How do you cover a greasy patch that has charges all around it? This site, on an ATP-dependent DNA ligase family profile domain-containing protein from an unclassified Streptomyces, mixes strand-borne leucines and a phenylalanine with nearby arginines and acidic residues. A binder has to bury the nonpolar groups without leaving polar ones stranded. Every structure and outcome here comes from a prediction model, with nothing measured at the bench.

Target sequence: MAQAAEVIPPVRPFASGVAYEQKFDGYRALVFTPATPGGRVLLQTRRGALDQGAFPDLVAAAEQLPAGLVLDGELLVWDAEAGALSFEGLQRRAAARTRSDPALAAKLPAFFVAFDLLQQGGRELLDLPYVERRARLEALFTDHALTAPWTLCPMTTDPAQAREWLDSWTDVSGVEGIVRAS

Starting minibinder, 65 residues: EYSELEEIAKAIGNMSPDELAEFYRFLDASPTGSDEFLFLRFMARYYIYYYDYDDDDDDDAEDAR

The binder lays helix 3 across the patch, with helix 1 alongside. Each variant is compared with the template, meaning the best design so far. Mutations are always in the binder.

The first variant combines F39L, E62Q and R65N. F39 sits in helix 3 against target F32, L42, Q44 and L50, while E62 only grazes the target and R65 has no lasting contact. The set is computed to be strongly unfavorable, and the model cannot place the binder reliably. Shrinking the well-embedded F39 is the likeliest cause, though it isn't isolated.

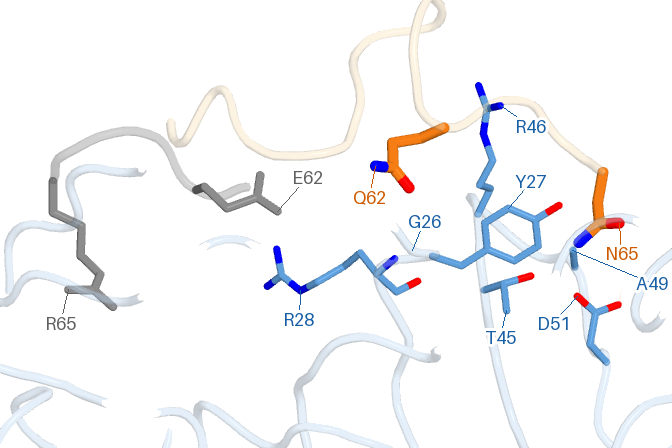
R65N and E62Q overlaid on the earlier pose near target R28, R46 and D51, with old side chains gray, new ones orange and target residues blue. Here and below, any dashes link polar atoms that lie close in one sampled model; a bond that most other predictions lack is treated as absent in the text.

Next come Y2F, Y24K and R45F. Y2, in the N-terminal loop, hydrogen-bonds to target R40 and touches L42 and Q52. Y24 in helix 2 hydrogen-bonds to target E124, and R45 in helix 3 skims target E124, L126 and D127. This variant is much less likely to bind, by the model. F2 loses the hydrogen bond, K24 finds no partner, and F45 rests on target E124 and L126. Any of these polar losses could contribute.

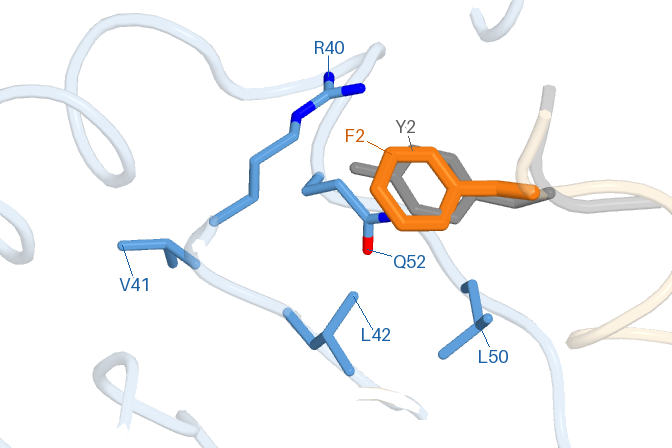
Y2F beside target R40, L42 and Q52.

Y47H changes a helix 3 tyrosine that hydrogen-bonds to target Q44 and leans on target R47. Predicted binding is essentially unchanged. The histidine holds no contact, so the tyrosine's interactions seem dispensable.

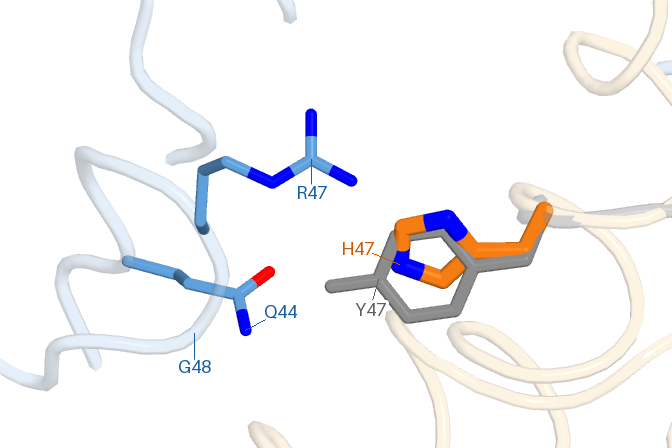
Y47H with target Q44, R47 and G48.

Y2V, K10N and A64F alter the tyrosine by target R40, a helix 1 lysine lying against target G48, and a noncontacting alanine in helix 4. The combination is computed to be neutral. V2 and F64 stay off the target and N10 only brushes G48, suggesting that the ring at position 2 contributes little.

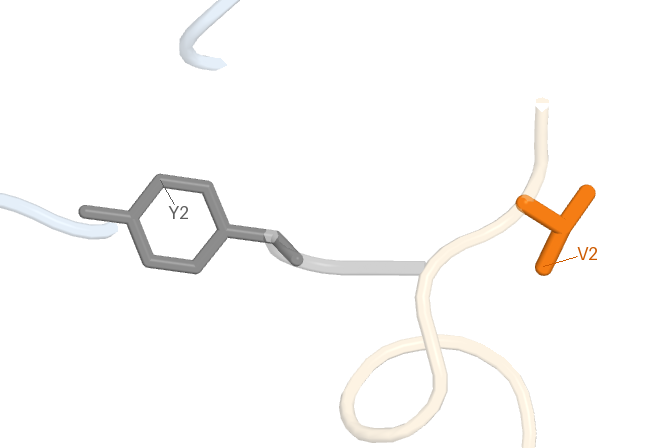
Y2V with the old binder overlaid on the new pose, and no target residue near enough to draw.

Y24I, R41G and R65D replace the tyrosine bonded to target E124, a helix 3 arginine grazing that same glutamate, and the free terminal arginine. The model sees no real difference. I24 makes no contact, so that hydrogen bond appears expendable.

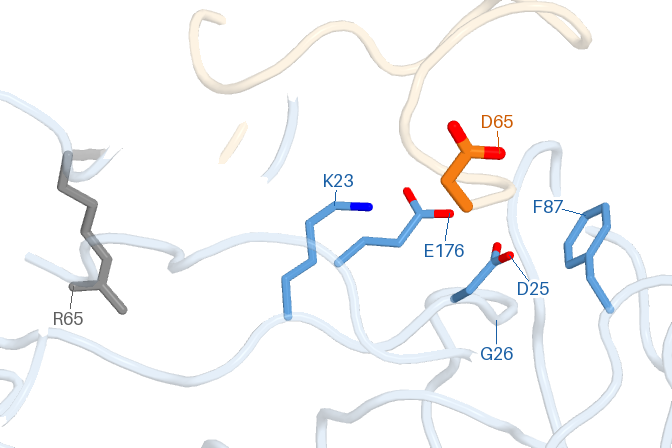
R65D with the old binder overlaid on the new pose, near target K23, D25 and F87.

R65L changes the unengaged terminal residue alone. Predicted binding stays level, and the leucine finds no partner either.

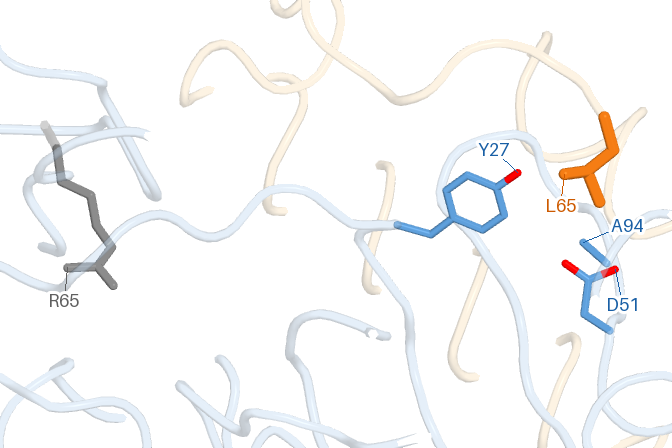
R65L with the old binder overlaid on the new pose, near target Y27, D51 and A94.

Now take E6H, F42P and Y50L. E6 in helix 1 hydrogen-bonds to the backbone of target L50, and loop residue Y50 makes only glancing contacts. F42 in helix 3 nestles among target F32, V70, L118, Q119, E124 and L126. The trio is predicted to impair binding. H6 loses the hydrogen bond, and P42 reaches only target F32. Proline both vacates the pocket and tends to break helices, making it the main suspect.

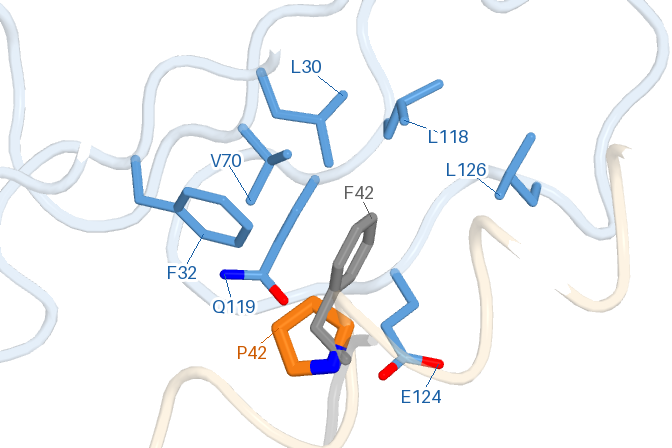
F42P among target F32, V70, L118 and L126.

R45W replaces just the arginine at the edge of target E124, L126 and D127. It is computed to be highly unfavorable. The tryptophan touches only L126, the binder shifts, and binder Y2, L5 and Y24 each lose a contact. As with the earlier phenylalanine, an aromatic ring seems a poor substitute for a flexible cation beside two acidic residues.

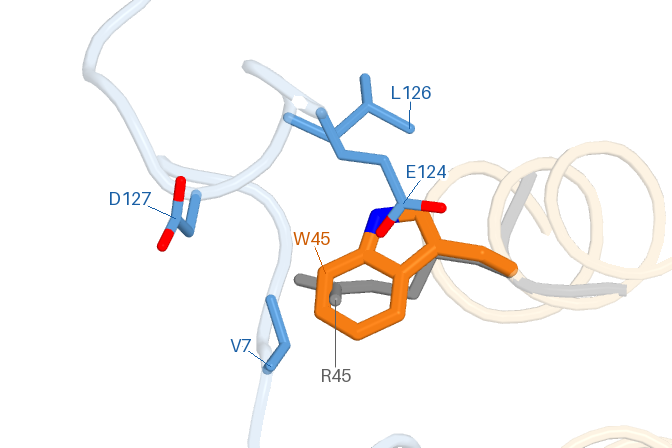
R45W near target E124, L126 and D127.

Y2D puts a carboxylate where the tyrosine meets target R40, L42 and Q52. It is predicted to improve binding, and this variant becomes the template. D2 forms a salt bridge with R40 and a hydrogen bond to Q52. Charge pairing probably suits this polar rim better than a ring does.

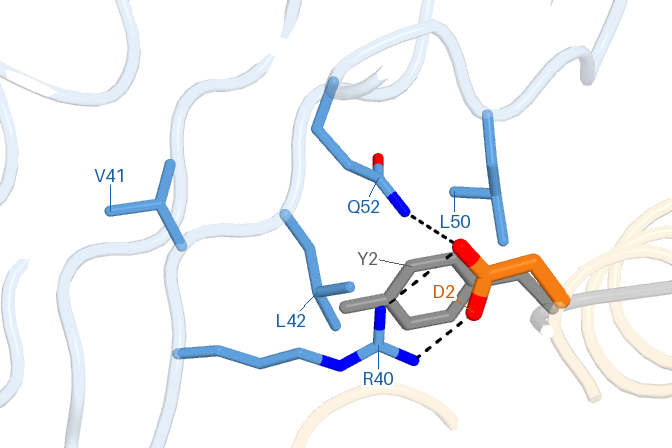
Y2D beside target R40, L42 and Q52.

M43N swaps a helix 3 methionine that lies on target L30, F32 and Q44. The computed effect is negligible. N43 gives up the nonpolar contacts but hydrogen-bonds to Q44, and binder R41 pairs with target E124, which may compensate.

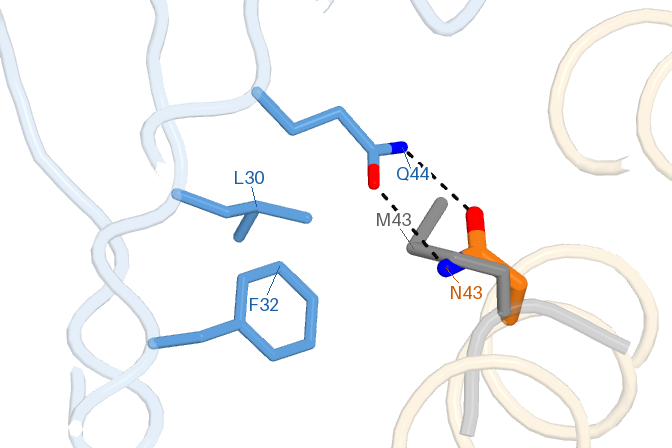
M43N with target L30, F32 and Q44.

The next variant carries E6R, K10R and D35R. In this template E6 also forms a salt bridge with target R97, and K10 still touches target G48. D35, in helix 3, hydrogen-bonds to the backbone of target A35, T36 and R40 and to the T36 side chain. Binding is far less likely, by the model, and no dependable complex emerges. Two charge reversals near target arginines, plus the loss of D35's network, could explain it.

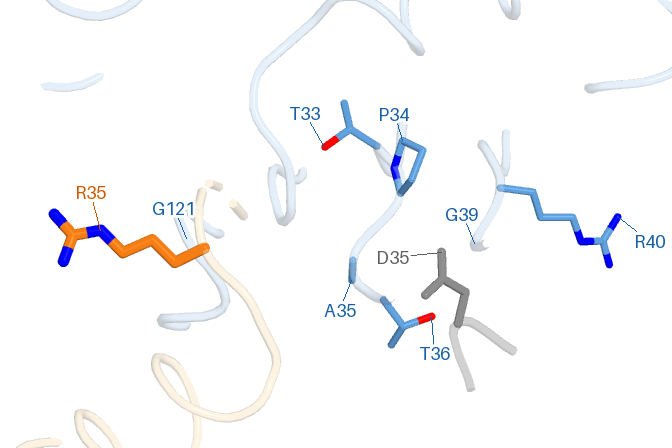
D35R overlaid on the earlier pose, by target P34, A35, T36 and R40.

D2E, F39W and Y47F alter the aspartate paired with target R40, the phenylalanine over target F32, L42 and L50, and the tyrosine bonded to target Q44. Together they are predicted to impair binding severely. E2 keeps both polar interactions, F47 touches target R47, and W39 hydrogen-bonds to Q44, but binder L5 and E6 lose interactions with target L50. The larger indole may crowd helix 1, although no variant tests it alone.

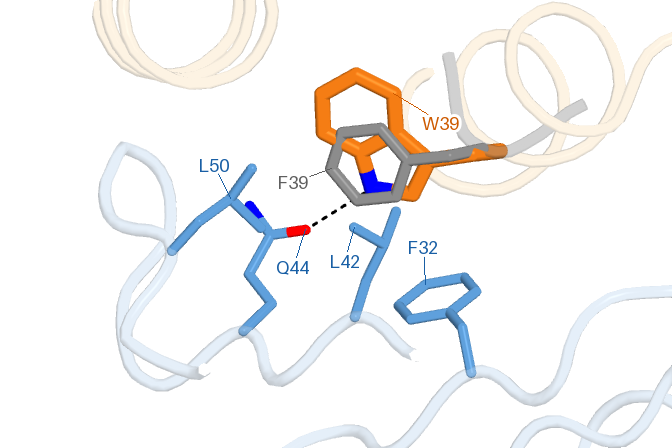
F39W against target F32, L42, Q44 and L50.

T32P, D35S and M43N change a noncontacting loop threonine, the aspartate gripping the target loop around T36, and the methionine over target L30 and F32. The result is computed to be unfavorable. S35 still hydrogen-bonds to target A35 and T36 but loses P34, G39 and R40, while N43 again bonds to target Q44. Binder E36 also loses its salt bridge to target R40, so a looser hold on this loop is a plausible cause.

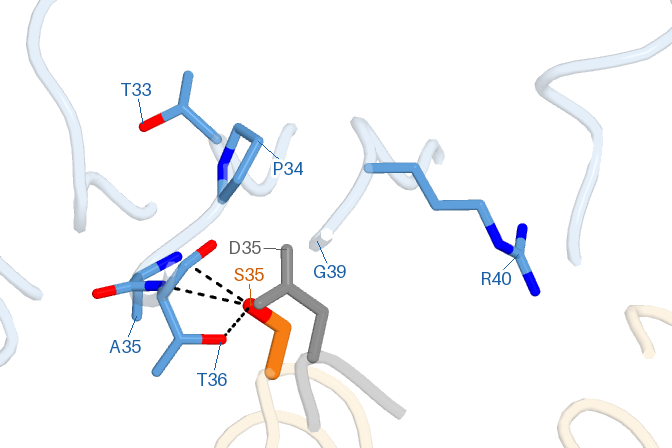
D35S by target P34, A35, T36 and R40.

G13R, G33T and Y53N involve a helix 1 glycine and a loop tyrosine, neither engaging the target, and a loop glycine that brushes target T36. This variant is more likely to bind, by the model, and takes over as the template. T33 and N53 add no contacts, and R13 lies against target R47 despite their like charges. Replacing glycine may steady helix 1, but the contacts don't clearly explain the gain or say which mutation supplies it.

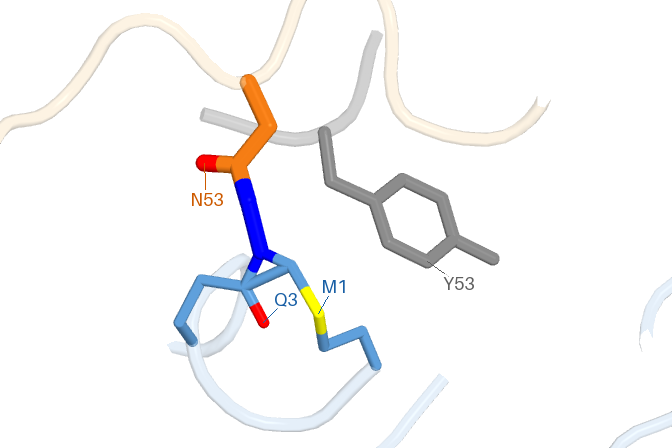
Y53N with the old binder overlaid on the new pose, near target M1 and Q3.

M43N is applied to this template, where the methionine still covers target L30, F32 and Q44. Here it is predicted to impair binding. The Q44 hydrogen bond and the salt bridge from binder R41 to target E124 reappear, while binder F42 loses contact with E124. Trading nonpolar burial for a hydrogen bond seems to break even at best, depending on the background.

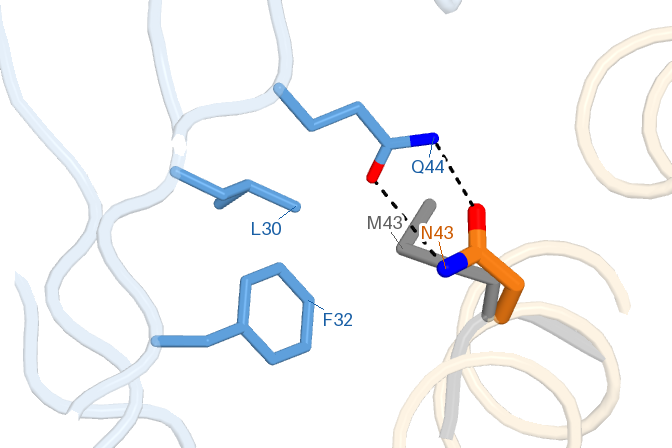
M43N in the updated template, with target L30, F32 and Q44.

The best design therefore carries Y2D, G13R, G33T and Y53N. Its modelled interface is confident, and it is much more likely to bind than the starting design, by the model.

Final sequence: EDSELEEIAKAIRNMSPDELAEFYRFLDASPTTSDEFLFLRFMARYYIYYYDNDDDDDDDAEDAR

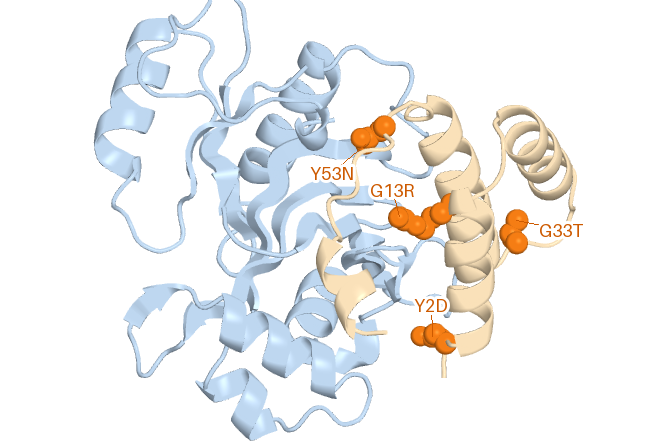
The final complex, with the target pale blue, the binder pale orange and side chains that differ from the start as orange spheres.

For this target, the predictions favor a nonpolar core on helix 3, with F39, F42, M43 and Y46 covering target L30, F32, L42, L50, L118 and L126, supported by binder L5. Around it they favor matched charges: binder D2 and E36 at target R40, binder E6 at target R97, and binder R45 at target E124. Binder D35 supplies hydrogen bonds to the loop around target T36. Positions 24, 47 and 65 look more forgiving.

The predictions argue against an aromatic at binder position 45, and asparagine at 43 offers no gain. On the weaker evidence of combined mutations, they also disfavor resizing F39, proline at 42, and arginine at 6 or 35.